# Nanobody substitutions against a tetratricopeptide repeat protein

The target was a tetratricopeptide repeat protein from a Gammaproteobacteria bacterium.

Target sequence: MANINSLTRMLERGQDSALLRFGLACAYLKEKPQDYQASLIQHLEQCLHLDPNYTAAYTMLAKAQIDQEAVSDAKRTLTAGIARASAQKDLQAEKTMAVFLKRISH

Starting nanobody (VHH), numbered sequentially rather than by an antibody scheme: QVQLVESGGGLVQAGGSLRLSCAASGSTFIPDLMGWYRQAPGKQRDFLAVIASDGAAAYADSVKGRFTISRDNAKNTAYLQMNSLKVEDTAVYYCAAWSDFSVTPDYWGQGTQVTVSS

Structure prediction before any mutation:
Amino acid sequence: MANINSLTRMLERGQDSALLRFGLACAYLKEKPQDYQASLIQHLEQCLHLDPNYTAAYTMLAKAQIDQEAVSDAKRTLTAGIARASAQKDLQAEKTMAVFLKRISH
Amino acid sequence: QVQLVESGGGLVQAGGSLRLSCAASGSTFIPDLMGWYRQAPGKQRDFLAVIASDGAAAYADSVKGRFTISRDNAKNTAYLQMNSLKVEDTAVYYCAAWSDFSVTPDYWGQGTQVTVSS
Repeated sequence: MANINSLTRMLERGQDSALLRFGLACAYLKEKPQDYQASLIQHLEQCLHLDPNYTAAYTMLAKAQIDQEAVSDAKRTLTAGIARASAQKDLQAEKTMAVFLKRISH
Repeated sequence: QVQLVESGGGLVQAGGSLRLSCAASGSTFIPDLMGWYRQAPGKQRDFLAVIASDGAAAYADSVKGRFTISRDNAKNTAYLQMNSLKVEDTAVYYCAAWSDFSVTPDYWGQGTQVTVSS
């Protein structure tokens, strides 16, 4: 139902929000238009700017950065996400991201 | 889609060991992460351990040193080796699986009962 075009129209007419930015990121990942990776990263970065506790955005952004060979950026993204998950006492998210970080650090 | 089936639960005396298995069936892909949770009656479901396809693993502090998670990607199966079992380990144990860098599990098993007697 929601696609890149419909969500972009909502963004242009409404308030920018972390939920809308994450929705746009998901739509780009699903539809994969030509050269979508930059847009995917931009929306995820804005999602985290608007809500730094948006745990799912950290893992999606790190994945997108890894796919673009930006491994140093991905390590920084996961490190920030781990700190946020730890502060929220979200043990599952914290340990999940720690496994991802360990994986890309070897 | 993906079905997770736990096995290996049962009754065991305190101090004993038990090995749980979780097979992903009806799937043509290997989950990114597999993991284990447990739930005692009247309590919240607790995270125990998670393992990636390359073997990287992490544990809840409460079970670190006693429980070991492993996986066999060829069989699409995860294992939980539980040693030095205590009565407080009594719970229903659930397998979980994640797809595509998901931060939360996408799939859950139906659970297997583990009962530790003194």

All structures and binding changes described here were predicted by computer, not measured in the lab.

1. F101L, in the binder's CDR3, underperformed the starting sequence in silico. F101 had rested against target T59, K63, I66, F100 and R103, with a backbone hydrogen bond to T59. With leucine, the binder could not be placed reliably, suggesting that a smaller aliphatic side chain could not replace the broad aromatic ring. The starting design remained the parent sequence.

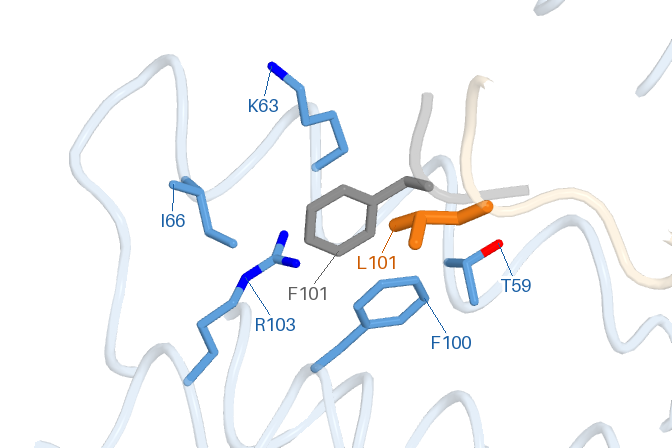
F101L laid onto the parent's pose, with the old side chain in gray, the new one in orange and target T59, K63, I66, F100 and R103 in blue. These views use one predicted model apiece and draw its polar contacts as dashes; the text counts only contacts that most of the models share.

2. V50G, in CDR2, gave a predicted loss. V50 had only grazed target K95 and V99, yet the variant had no dependable binding pose. Glycine removes the side chain and loosens the backbone, so the valine may have mattered for holding the binder's surface in shape.

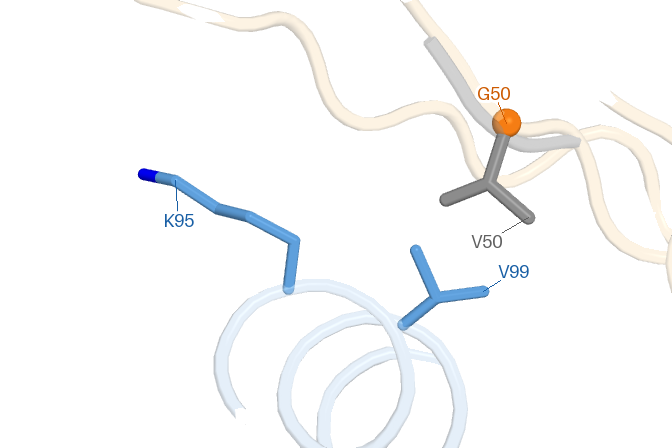
V50G superimposed on the parent's pose, beside target K95 and V99.

3. With A58L, also in CDR2, computed binding went down. The alanine's methyl group had sat against target K95, whereas the leucine variant's placement was uncertain. A lysine's hydrocarbon stem can accept a nonpolar neighbor, but there may have been too little room for one this large.

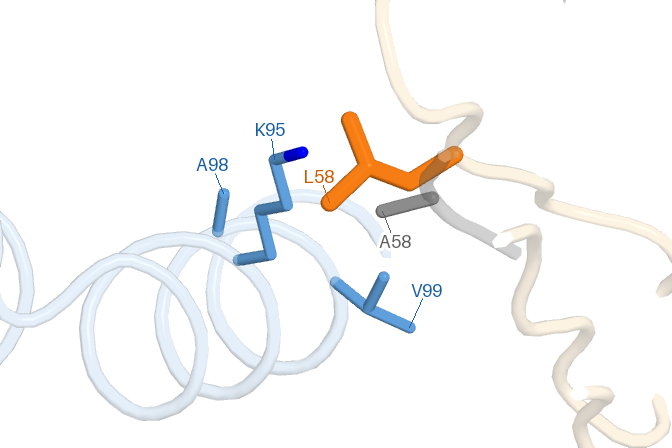
A58L with target K95, A98 and V99.

4. P105A, in CDR3, made a poorer predicted binder. P105 had made only marginal contact with target Q92, and no convincing complex emerged without it. Because proline restricts the backbone, its contribution may have been to shape the loop.

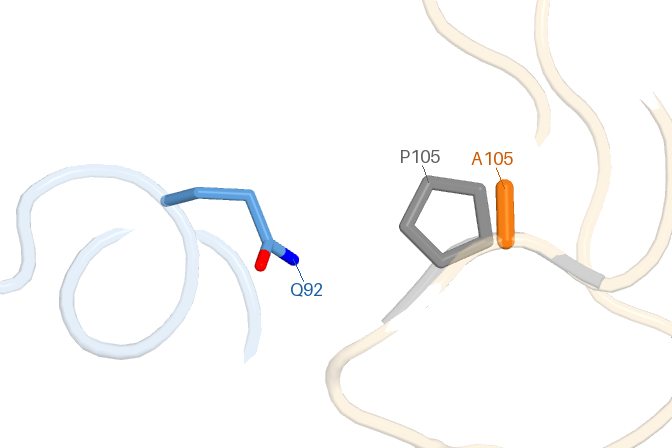
P105A overlaid on the parent's pose, near target Q92.

5. Predicted affinity decreased with D54H in CDR2. D54 had lain just within reach of target R103 and H106, and the histidine variant lacked a reliable pose. A negative charge can attract an arginine without close packing, and losing that attraction plausibly contributed.

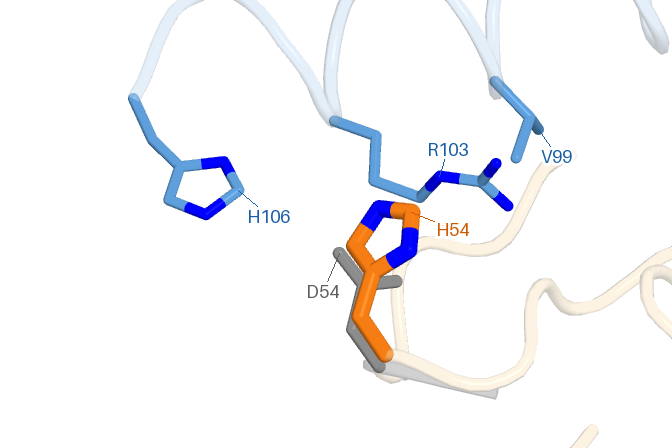
D54H placed on the parent's pose, with target V99, R103 and H106.

6. P105L, in CDR3, underperformed in silico. The proline's faint contact with target Q92 gave way to an uncertain complex. Since neither alanine nor the larger leucine could stand in, backbone geometry seemed a likelier explanation than side-chain size.

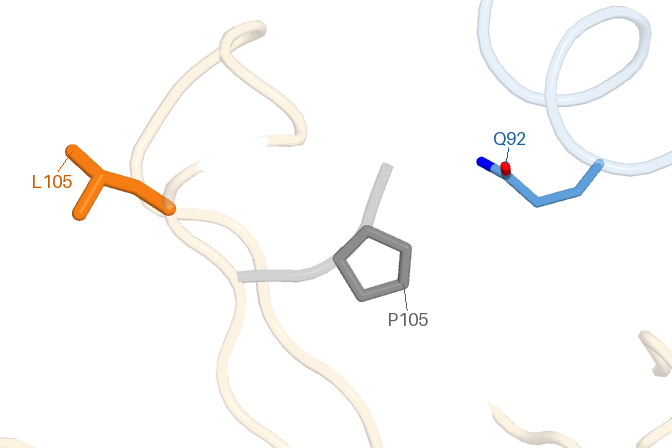
P105L set onto the parent's pose, next to target Q92.

7. V103S, in CDR3, outperformed the starting design in silico and became the parent sequence. Serine kept valine's packing against target A56 and T59 and its backbone hydrogen bond to Q92, but gave up target A93. Meanwhile, binder L33, V50 and W98 all came into contact with target T96. The smaller, polar side chain may have let the surrounding surface settle closer.

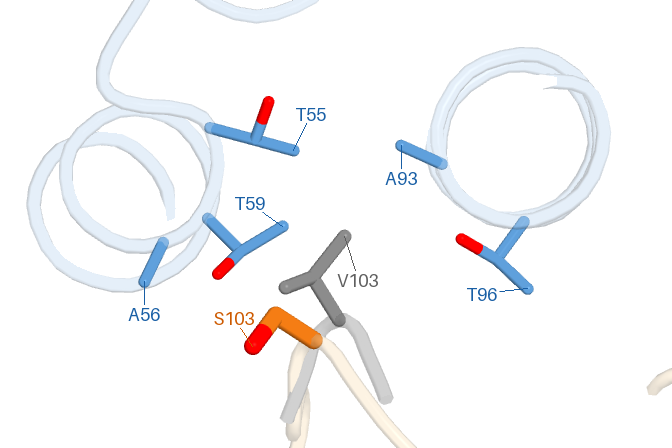
V103S among target T55, A56, T59, A93 and T96.

8. F101D, in CDR3, caused a large predicted loss against the new parent sequence. The ring had lain against target K63, I66, F100 and R103, while aspartate yielded no trustworthy pose. The lysine and arginine might seem to invite an acid, but this patch apparently favored nonpolar bulk, which their long stems can also pack against.

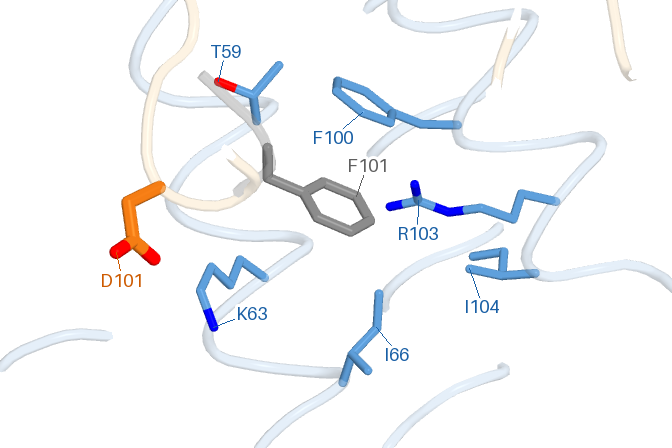
F101D laid onto the parent's pose, with target T59, K63, I66, F100, R103 and I104.

9. Computed binding went down sharply with A52L in CDR2. A52 had only brushed target V99, and the leucine variant could not be positioned with confidence. A light contact need not mean spare room, and leucine probably crowded either the target or the binder's own loops.

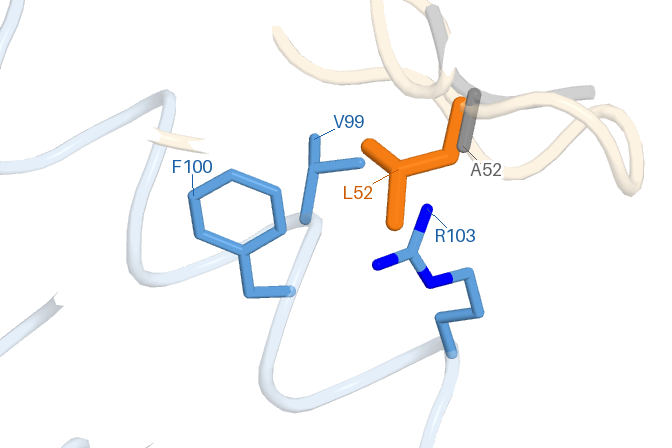
A52L superimposed on the parent's pose, near target V99, F100 and R103.

10. S102V, in CDR3, was a poorer predicted binder. Serine had skimmed target F100, and valine made similarly light contact with T96 and F100. Binder D54 gained packing against target R103, but binder L33 lost target T96 and binder S103 lost target A56. The branched side chain may have displaced its neighbors while adding little itself.

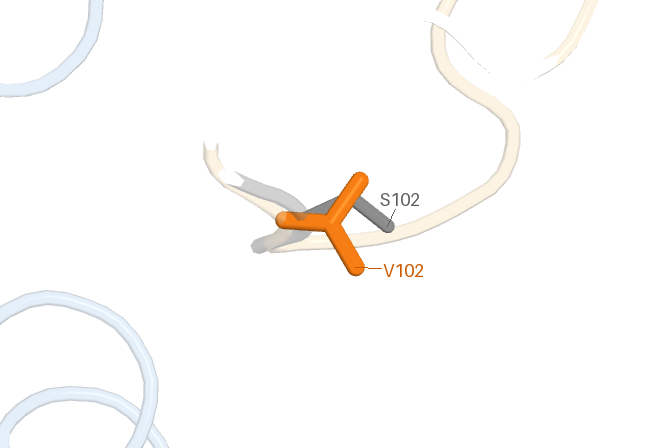
S102V, with no target residue close enough to draw.

11. P105F, in CDR3, underperformed by a wide margin in silico. Where proline had just reached target Q92, phenylalanine left no credible binding arrangement. Small, aliphatic and aromatic replacements had now all given predicted losses, strengthening the inference that proline supported the loop's conformation.

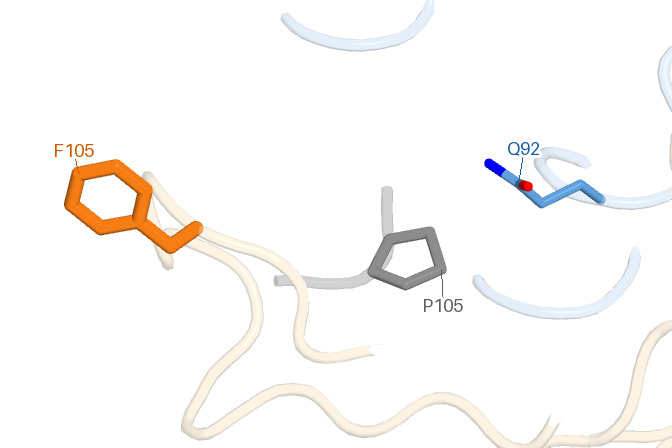
P105F overlaid on the parent's pose, beside target Q92.

12. A56S, in the binder's CDR2, brought a predicted gain and joined V103S in the parent sequence. Like alanine, serine lay against target K102. Binder D54 gained packing against target R103, while binder F101 lost it, and binder V50 and W98 lost their packing on target T96. A hydroxyl may suit this polar neighborhood, but the contacts did not clearly explain the gain.

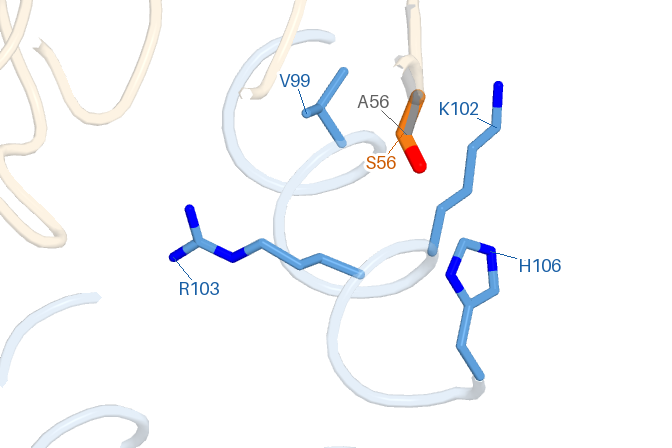
Binder A56S with target V99, K102, R103 and H106.

13. With S102T in CDR3, predicted affinity decreased. Glancing contacts with target T96 and F100 became glancing contacts with T59 and F100, and binder S103 stopped packing against target T59. Threonine keeps a hydroxyl but branches like valine. Both substitutions cost S103 a contact, which pointed to branching or bulk as the problem.

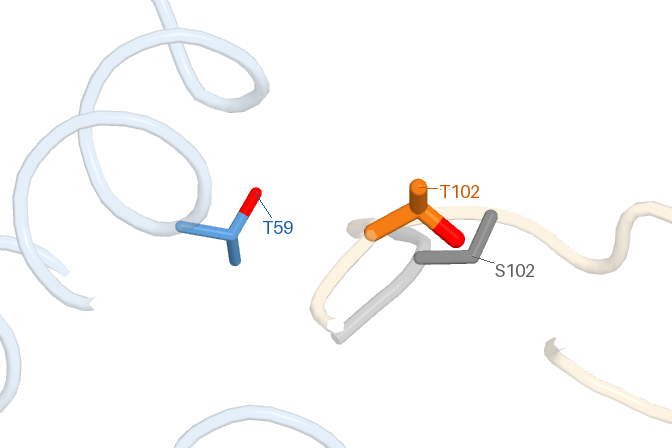
S102T beside target T59.

14. F101V, in CDR3, produced a predicted loss. Phenylalanine had contacted target K63, I66 and F100, whereas valine met target L29 instead, indicating a different modelled pose. Hydrophobic character alone seemed insufficient to hold the original patch without a large side chain.

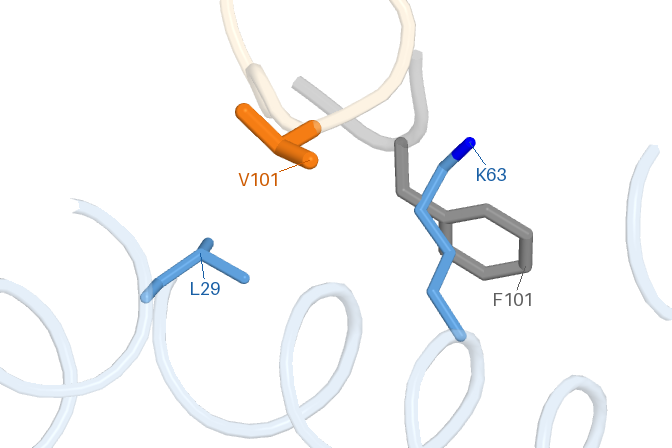
F101V with the old binder laid onto the new pose, showing target L29 and K63.

15. Predicted affinity increased with F101W in CDR3, and the substitution was carried forward. Tryptophan retained the contacts with target K63, I66 and F100, added A62, L78, R103 and I104, and made a backbone hydrogen bond to target T59. Its larger ring system probably filled a mostly nonpolar recess more completely, consistent with the losses seen for leucine, valine and aspartate.

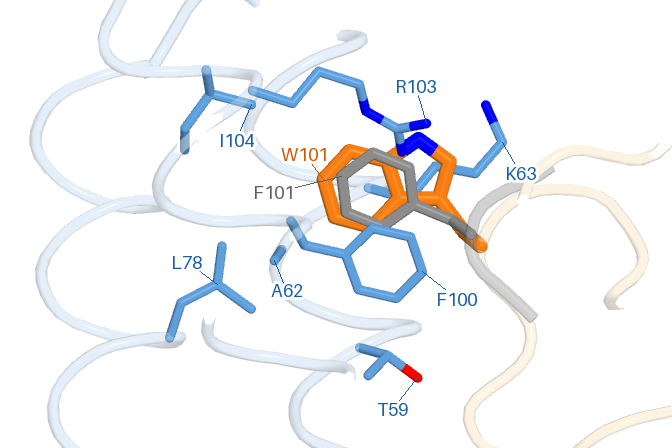
F101W among target T59, A62, K63, L78, F100, R103 and I104.

16. S103V, a reversion in CDR3, left computed binding about the same, and the parent sequence kept serine. Both residues touched target A56 and T59 and made the backbone hydrogen bond to Q92. Valine regained target A93, but binder Y37 lost its hydrogen bond to target Q92 and binder W101 lost target A62. Serine's earlier advantage therefore seemed to depend on the surrounding sequence.

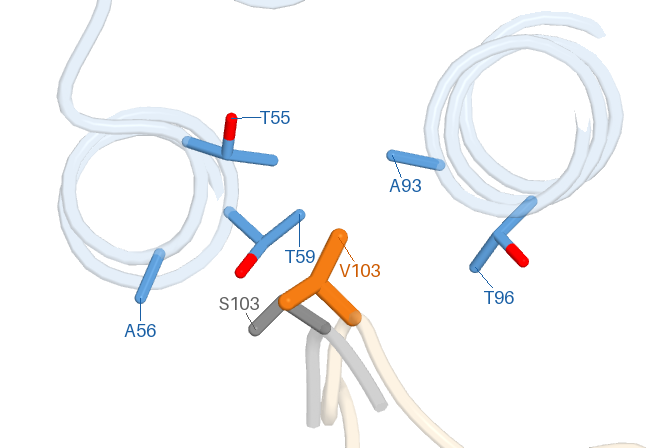
S103V with target T55, A56, T59, A93 and T96.

17. I51T, in CDR2, performed on a par with the parent sequence in silico and was not adopted. Isoleucine had no consistent target contact, and threonine only grazed target V99. This side chain probably contributed little to the interface.

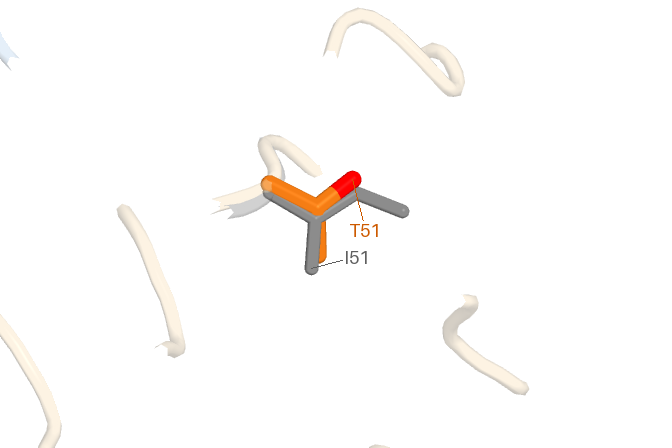
I51T, with no target residue near enough to be shown.

18. W101D, in CDR3, made a far poorer predicted binder. Tryptophan had spanned target A62, K63, I66, L78, F100, R103 and I104, with a backbone hydrogen bond to T59, but aspartate gave no reliable complex. As with F101D, a short, charged group was presumably unable to fill the recess and costly to bury.

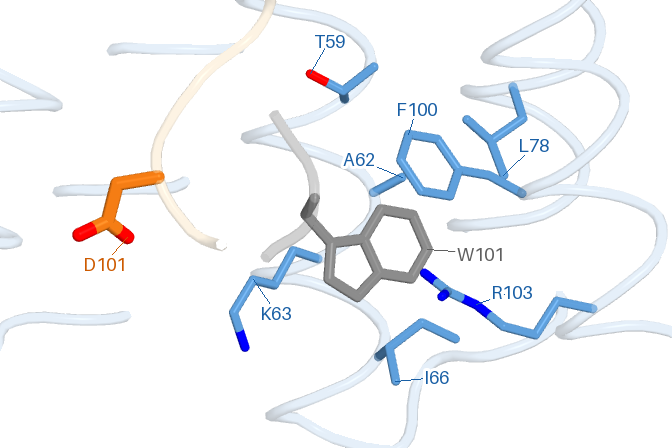
W101D placed on the parent's pose, with target T59, A62, K63, I66, L78, F100 and R103.

19. Predicted affinity was essentially unchanged by A57S in CDR2, so alanine stayed. The backbone hydrogen bond to target K102 persisted, as might be expected of an interaction that needs no particular binder side chain. Binder Y37 lost its hydrogen bond to target Q92 without evident cost.

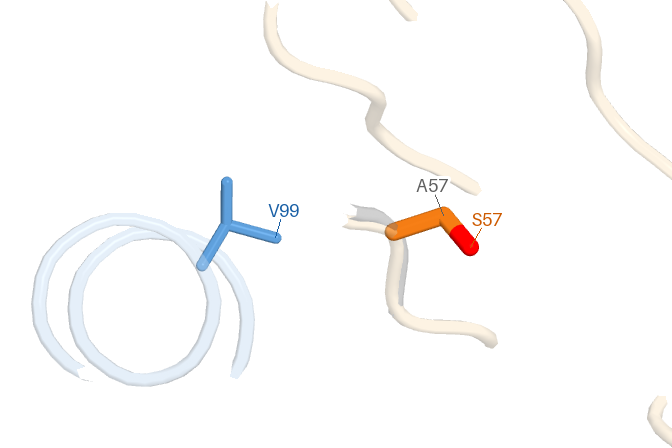
A57S near target V99.

The best design overall was variant 15, which combined A56S, F101W and V103S. It was a far better predicted binder than the starting nanobody, and its interface was modelled with confidence.

Final sequence: QVQLVESGGGLVQAGGSLRLSCAASGSTFIPDLMGWYRQAPGKQRDFLAVIASDGSAAYADSVKGRFTISRDNAKNTAYLQMNSLKVEDTAVYYCAAWSDWSSTPDYWGQGTQVTVSS

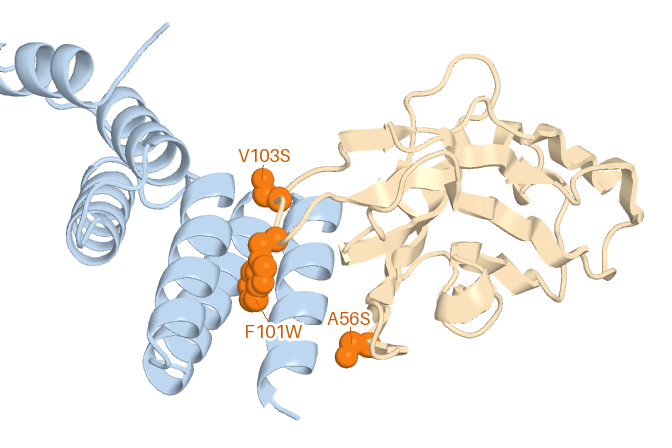
The whole final complex, with the target in pale blue, the binder in pale orange and the A56S, F101W and V103S side chains as orange spheres.

Against this target, the predictions favored above all a large aromatic residue at binder position 101, facing the helical surface around target I66, L78, F100 and I104. Tryptophan did best, followed by phenylalanine. Elsewhere in CDR3, they favored a small, unbranched serine at 102 and proline at 105. Position 103 lay against target A56 and T59 and bonded to Q92 through the backbone. Serine was preferred there at first, although valine did about as well in the final background.

In CDR2, the predictions favored valine at 50, alanine at 52 and 58, aspartate at 54 beside target R103 and H106, and serine at 56 against target K102. Binder positions 51 and 57 tolerated the polar replacements tried.

The final model also included salt bridges from binder D32 to target R103 and from binder D100 to target K63. Binder L33 met target F100, while framework residues Y37 and F47 together covered target L91, Q92 and K95. These binder positions were never varied, so their preferences remained untested.

The changes to avoid, as predicted, were smaller or acidic residues at binder position 101, branching at 102, leucine's bulk at 52 or 58, glycine at 50, histidine in place of the acid at 54, and loss of the proline at 105.